# Reading a nanobody interface with GarA

The target is the bacterial glycogen accumulation regulator GarA: MNEYQSSEVETDESRACLVLEDGGRLELTGDEIVIGRMDPLEDIHPDIDLGALGGLEMGVSRRHAAIFLEDEKFSLEDLGSANGTIINRERVQAGDRVTLNEGDVIYLGRFKAVFQASHNDGGSL

The starting binder is a nanobody: EVQLVESGGGVVQPGGSLRLSCVASRIISNLDNAAWYRQTPGNQRDWLATIYRRDLKGYADSVKGRFTVSRDNAKNTVYLQMNSLRPEDTALYYCRDTFRDYWGQGTLVTVSS

Predicted structure:
């Protein structure tokens, strides 16, 4: 148990996630989450490893993108990926940080995911 | 030599709960990236849940809200807590070290009245 955080057993019903094509979900917790493919030989350890989900075949780089949470707003930055990152048909330039909104469709290479800000998204349209 | 050992399977009634364990051998110093799968006869293994290094978690749609993956690094063990079990959850359940691509031999869960 690390110090500091008061609510380590706190349930977070508003937790953001990436929704996969088959309906699966990857939880997004923390202020910076690196997404990519693990490479043990190069000692590369993203926070979310898409390798076991077909990431290599889909063109996911070992350090592909990062999702940030700052001031209750989510954003994504492409970390210099080989095959690029697309959000809602618009390419994200490497190093640019783009705001993520509920329902945004993200491609990491060919790996598709949909961003959900929360289970009960306060922006309910 | 290098092994993942699942346990905790059994027979349970619909609506019941089971907790599966996956213990890694001492040679696997930790289960940084571990996942649970299940398989019914004649079908491919279905992904259920993954736990990543910073305790980030992923769940398949079919089990979200009913299954919870967790880890105890001191025991080199990953758990799958299964609640509100249904007959369609009957399967052989596997643990996988996704970093090293090792699989356990599985533990059988049967949900029937």
């Amino acid at each position: 148990m690390n110090e500091y955080q008061s609510s380590e057993v706190e349930t977070d019903e508003s937790r953001a996630c990436l929704v996969l094509e088959d309906g699966g979900r990857l939880e997004l917790t923390g202020d910076e989450i690196v997404i990519g493919r693990m490479d043990p030989l190069e000692d590369i350890h993203p926070d979310i490893d898409l390798g076991a989900l077909g990431g290599l075949e889909m063109g996911v780089s070992r350090r592909h993108a990062a999702i940030f949470l700052e001031d209750e707003k989510f954003s994504l930055e492409d970390l210099g990926s080989a095959n690029g990152t697309i959000i809602n048909r618009e390419r994200v330039q490497a190093g640019d940080r783009v705001t993520l909104n509920e329902g945004d469709v993200i491609y990491l290479g060919r790996f598709k995911a949909v961003f959900q800000a929360s289970h009960n998204d306060g922006g309910s349209l | 030599e290098v092994q993942l050992v699942e346990s905790g399977g059994g027979v349970v009634q619909p609506g019941g709960s089971l907790r599966l364990s996956c213990v890694a051998s001492r040679i696997i110093s930790n289960l940084d990236n571990a996942a649970w799968y299940r398989q019914t006869p004649g079908n491919q293994r279905d992904w259920l849940a993954t736990i990543y290094r910073r305790d980030l978690k992923g769940y398949a749609d079919s089990v979200k809200g009913r299954f919870t993956v967790s880890r105890d690094n001191a025991k080199n063990t990953v758990y799958l807590q299964m609640n509100s079990l249904r007959p369609e959850d009957t399967a052989l359940y596997y643990c996988r070290d996704t970093f090293r691509d090792y699989w356990g031999q599985g533990t059988l869960v049967t949900v029937s009245s």

The site on GarA takes in a strand from G23 to E27, the stretch from T29 to I33, a patch around M38 and P40, and a loop running through H45, D47 and D49. The nanobody meets it with CDR2, CDR3 and a few framework residues. Numbering is sequential along each chain and follows no antibody scheme.

Every structure and every change in binding here is computed, with nothing measured. Each trial makes one substitution in the nanobody and is compared with the reference, the best design so far, which at first is the starting one.

## CDR2 along the strand and acidic loop

What does L56K do to the starting design? It gives a far poorer predicted binder. The original leucine rests against the target's T29, I33 and D47, while the lysine variant has no reliable placement on GarA. Lysine might seem a natural partner for D47, but its long, charged side chain may be hard to fit here.

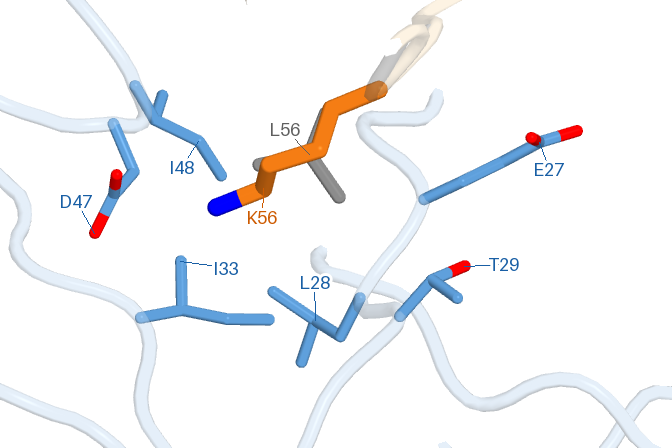
L56K overlaid on the reference pose near target T29, I33 and D47, with the old side chain gray, the new one orange and target residues blue. Throughout, dashed lines are the polar contacts of just the one model drawn; the text follows the consensus of the predictions, so the two can differ.

How does K57Y fare, one position along? It ranks far lower. The binder's K57 makes a backbone-to-backbone hydrogen bond with the target's E27. Tyrosine could in principle keep that bond, yet the complex becomes uncertain. Losing a positive charge beside a glutamate is one possible cause, and the ring's bulk is another.

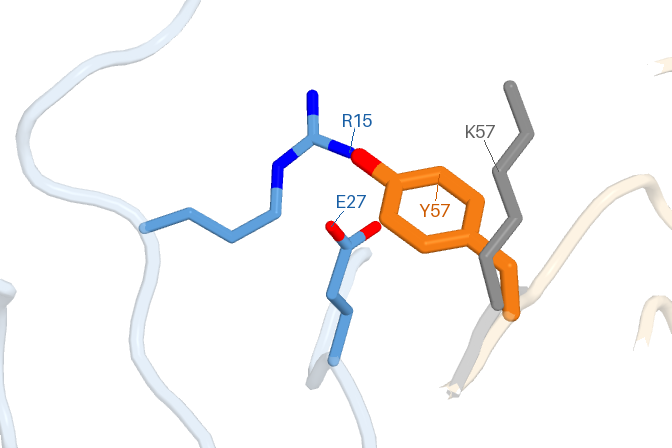
K57Y overlaid on the reference pose, with target R15 and E27.

Does L56V suit the interface? The variant scores far below the reference. Leucine's contacts with the target's T29, I33 and D47 give way to an arrangement too uncertain to read. Valine is shorter and branches next to the backbone, so hydrophobic character alone does not appear to be enough.

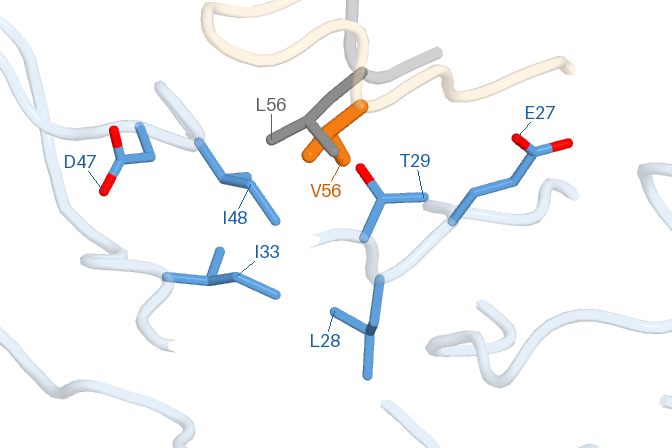
L56V among target T29, I33, D47 and I48.

What comes of Y59F, which removes a single hydroxyl? Predicted affinity is lower. The backbone hydrogen bond to the target's R25 survives, and the binder's Y52 even gains a contact with target L26. These contacts do not explain the drop, though the comparison suggests that the hydroxyl contributes something.

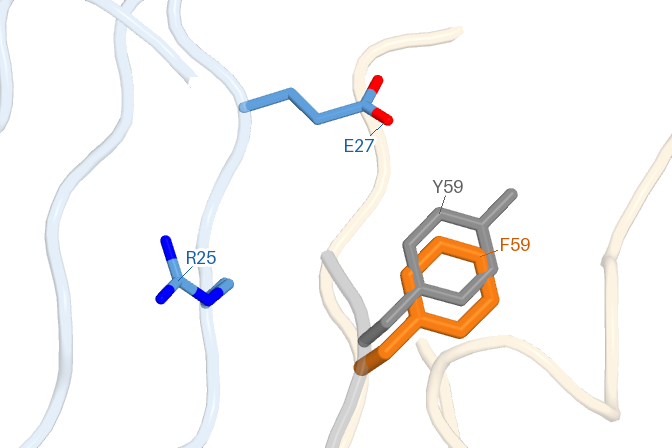
Y59F beside target R25 and E27.

Where does R53Y place the design? It is far inferior by the score. The arginine lies against the target's H45, and with tyrosine no dependable complex emerges. A flexible, positive side chain may suit this aspartate-rich loop better than a rigid ring does.

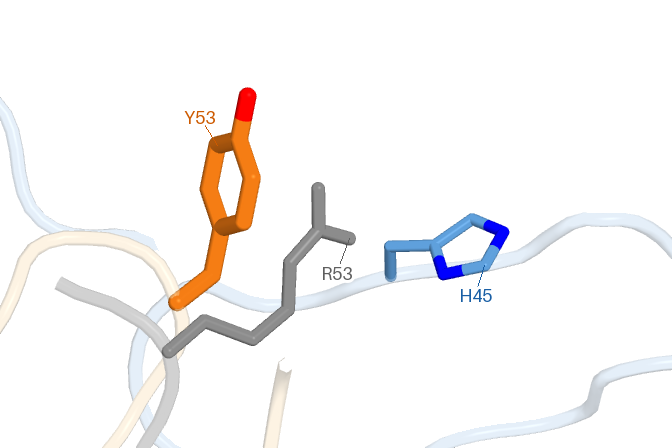
R53Y next to target H45.

What happens with Y59K? This variant ranks far below the reference. Tyrosine's backbone bond to the target's R25 cannot be followed into the new model, where the binder's position is doubtful. Lysine gives up the ring and brings a positive charge near that arginine, and either could be costly.

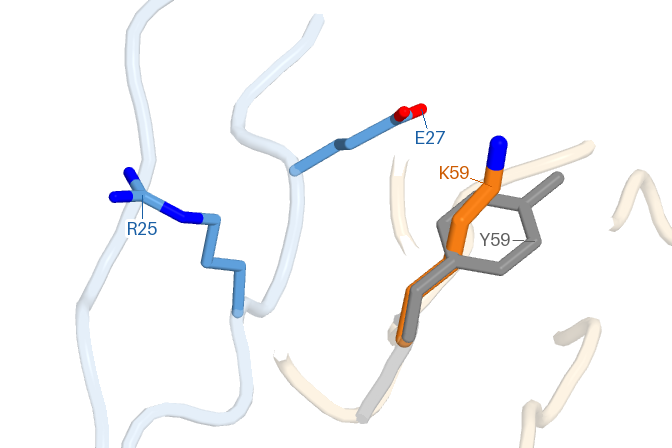
Y59K overlaid on the reference pose, with target R25 and E27.

How does the design respond to R54Q? Its predicted affinity is much lower. The binder's R54 lies against the target's D47, forms a salt bridge with it and hydrogen-bonds to the backbone of target E32. Glutamine can donate hydrogen bonds but cannot make a salt bridge, which may be why this variant finds no convincing fit.

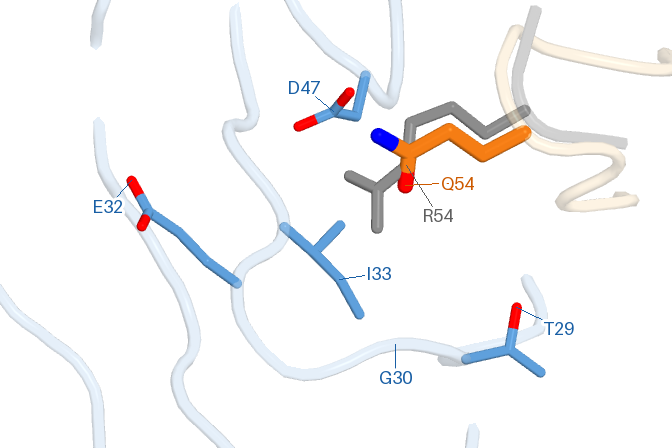
R54Q near target E32 and D47.

And what of Y59I? It is a much poorer predicted binder. Where tyrosine holds a backbone bond with the target's R25, isoleucine leaves the whole docking in doubt. Since phenylalanine costs less than either lysine or isoleucine, a flat aromatic ring seems to help this segment lie along the target's strand.

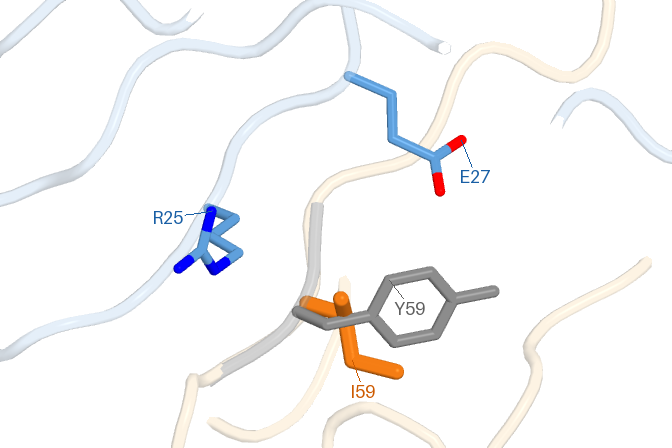
Y59I overlaid on the reference pose, with target R25 and E27.

What does adding a side chain with G58L achieve? The design scores far lower. The glycine only grazes the target's R25 and L26, and the leucine variant cannot be placed with assurance. Both neighbors of this glycine bond to the target's backbone, so the apparent gap may be too tight for a large side chain.

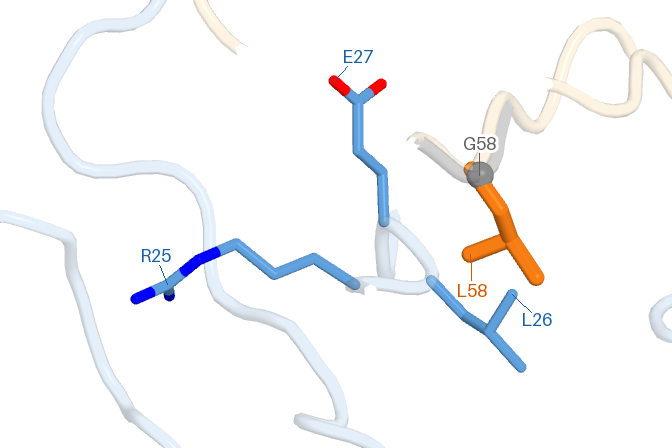
G58L overlaid on the reference pose, with target R25, L26 and E27.

What follows from the charge reversal R54E? It too is far inferior by the score. Arginine's salt bridge to the target's D47 is no longer possible, and the model offers no trustworthy alternative. Glutamate would probably be repelled by D47 and E32 of the target, in keeping with a need for positive charge here.

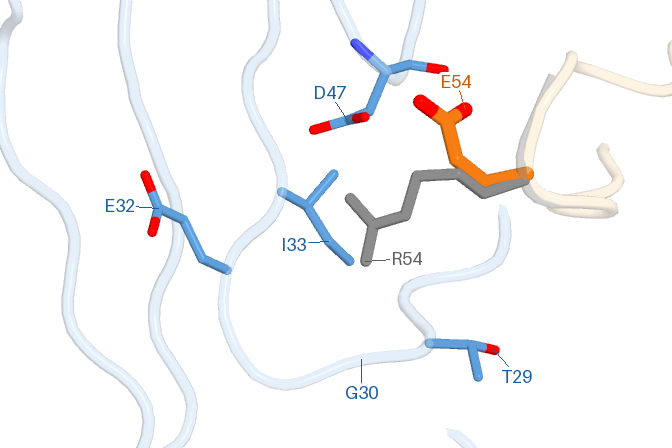
R54E overlaid on the reference pose, with target E32 and D47.

## CDR3 and the surface around M38, P40 and A52

In CDR3, how does T98L compare? It ranks much lower than the reference, which is still the starting design. The threonine touches the target's A52, whereas the leucine variant has no well-defined binding mode. The larger side chain may crowd that contact or alter the shape of this short loop.

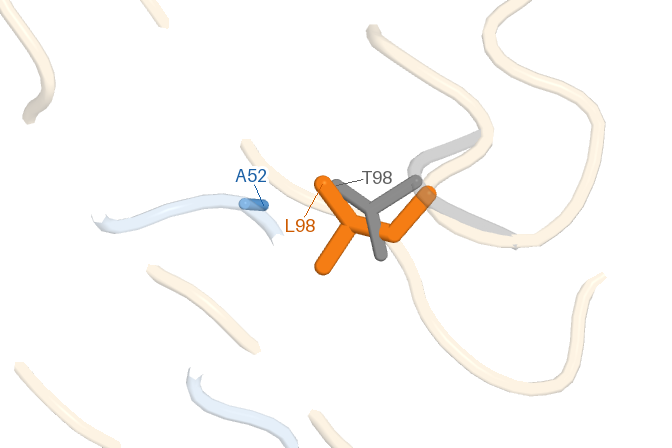
T98L overlaid on the reference pose, beside target A52.

What is the effect of F99W, next door? It gives a better predicted binder and becomes the reference. Phenylalanine and tryptophan both lie against the target's M38, P40 and H45. With the same partners before and after, the likely advantage is that the broader ring covers more of their surface.

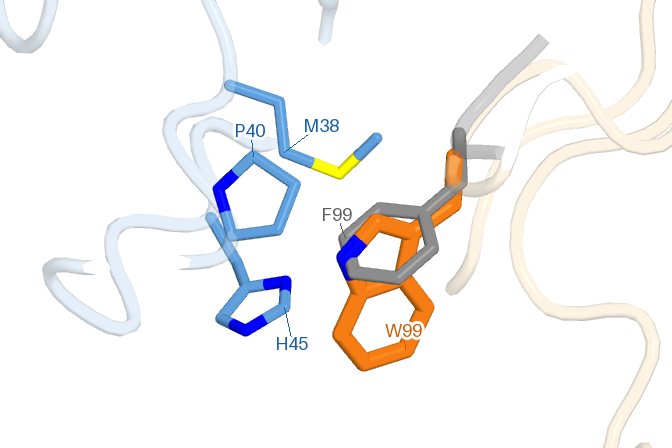
F99W with target M38, P40 and H45.

## CDR2 between T29 and D49

With W99 carried forward, what does Y52H do? The variant scores far below the new reference. There, the binder's Y52 leans on the target's I48 and D49 and hydrogen-bonds to the backbone of D49. The histidine variant's placement is unreliable, perhaps because the smaller, more polar ring cannot supply the same reach and packing.

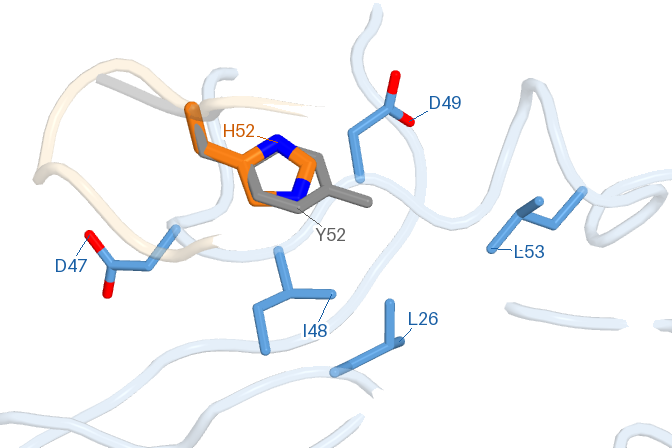
Y52H overlaid on the reference pose, with target L26, I48 and D49.

How does G58V turn out? Predicted affinity is far lower. Glycine's slight contact with the target's R25 and L26 is replaced by no interpretable interface. With valine and leucine both costly, the position seems to need either glycine's small size or its backbone freedom.

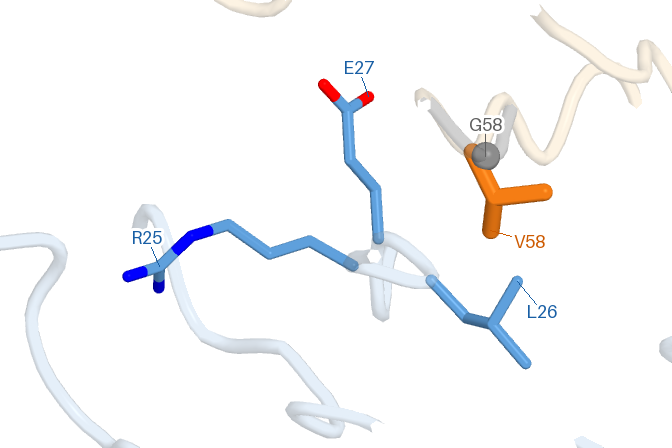
G58V overlaid on the reference pose, with target R25, L26 and E27.

What about R54K, which keeps the charge? It ranks higher and joins W99 in the reference. Lysine retains the packing and salt bridge with the target's D47, although arginine's hydrogen bond to the backbone of target E32 is absent in this model. Alongside the glutamine and glutamate results, this points to charge as the key property. The contacts do not show why lysine edges out arginine.

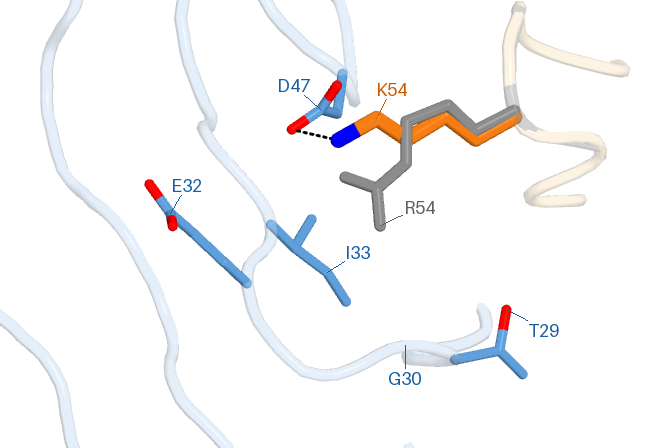
R54K near target E32 and D47.

On this background, what does L56N bring? It is far superior by the score and is kept. Leucine touches the target's L28, T29, I33 and D47, while asparagine touches T29 and I48 and adds a hydrogen bond to the backbone of T29. Elsewhere, the binder's R53 gains packing and a backbone-to-backbone bond with target D47, and its Y59 now meets target E27.

Asparagine branches at the same point as leucine but ends in an amide, which may let it bond to the target while the whole loop settles closer. Neither lysine nor valine offers that combination of shape and polarity, though both were tried on the starting design.

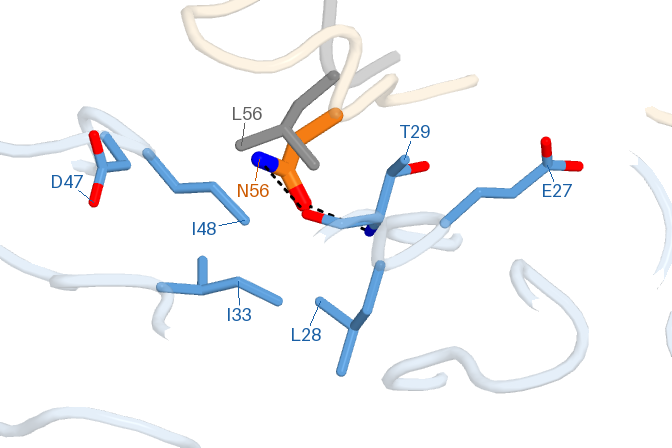
L56N among target L28, T29, I33, D47 and I48.

## The assembled interface

The best design overall carries F99W, R54K and L56N: EVQLVESGGGVVQPGGSLRLSCVASRIISNLDNAAWYRQTPGNQRDWLATIYRKDNKGYADSVKGRFTVSRDNAKNTVYLQMNSLRPEDTALYYCRDTWRDYWGQGTLVTVSS

It ranks far above the starting design, and its interface is modelled with confidence. In this complex the binder's K54 does reach the backbone of target E32, its D55 makes a backbone hydrogen bond to target T29, and its W99 spreads across target M38, D39, P40, D43, I44 and H45.

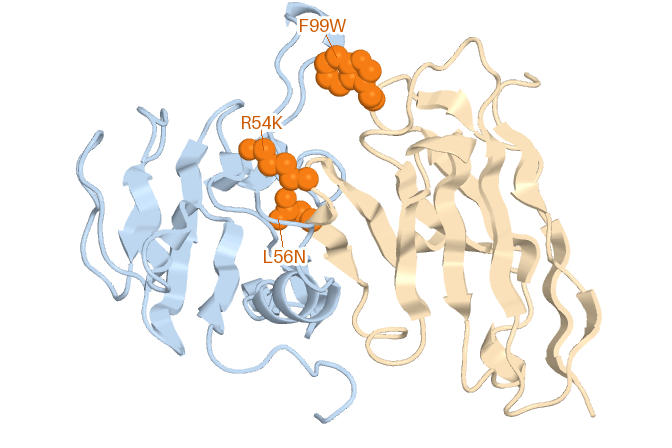
The whole final complex, with the target pale blue, the binder pale orange and the side chains that differ from the start as orange spheres.

## What GarA wants from a binder

The predictions favor a CDR2 that pairs its backbone with the target's strand at R25 and E27. On the binder, that goes with lysine at 57, glycine at 58 and tyrosine at 59. The framework contributes too, with D61 and K64 near target G23 and R25, and W47 against target L53, although these positions were not varied.

Around the target's acidic loop, the predictions favor a positive charge at binder position 54 to pair with D47, with lysine ahead of arginine. They also favor asparagine at 56 to bond with the backbone of target T29, tyrosine at 52 against target I48 and D49, and arginine at 53 beside target H45. In CDR3, they prefer threonine at 98 and a broad aromatic side chain, tryptophan, at 99 over the target's M38 and P40 patch.

The changes to avoid, by these calculations, are a neutral or negative residue at binder position 54, lysine or valine at 56, added bulk at 58, and loss of the ring or hydroxyl at 59. Histidine at 52, tyrosine at 53 or 57, and leucine at 98 are also strongly disfavored, though each of those positions was tried with only one replacement.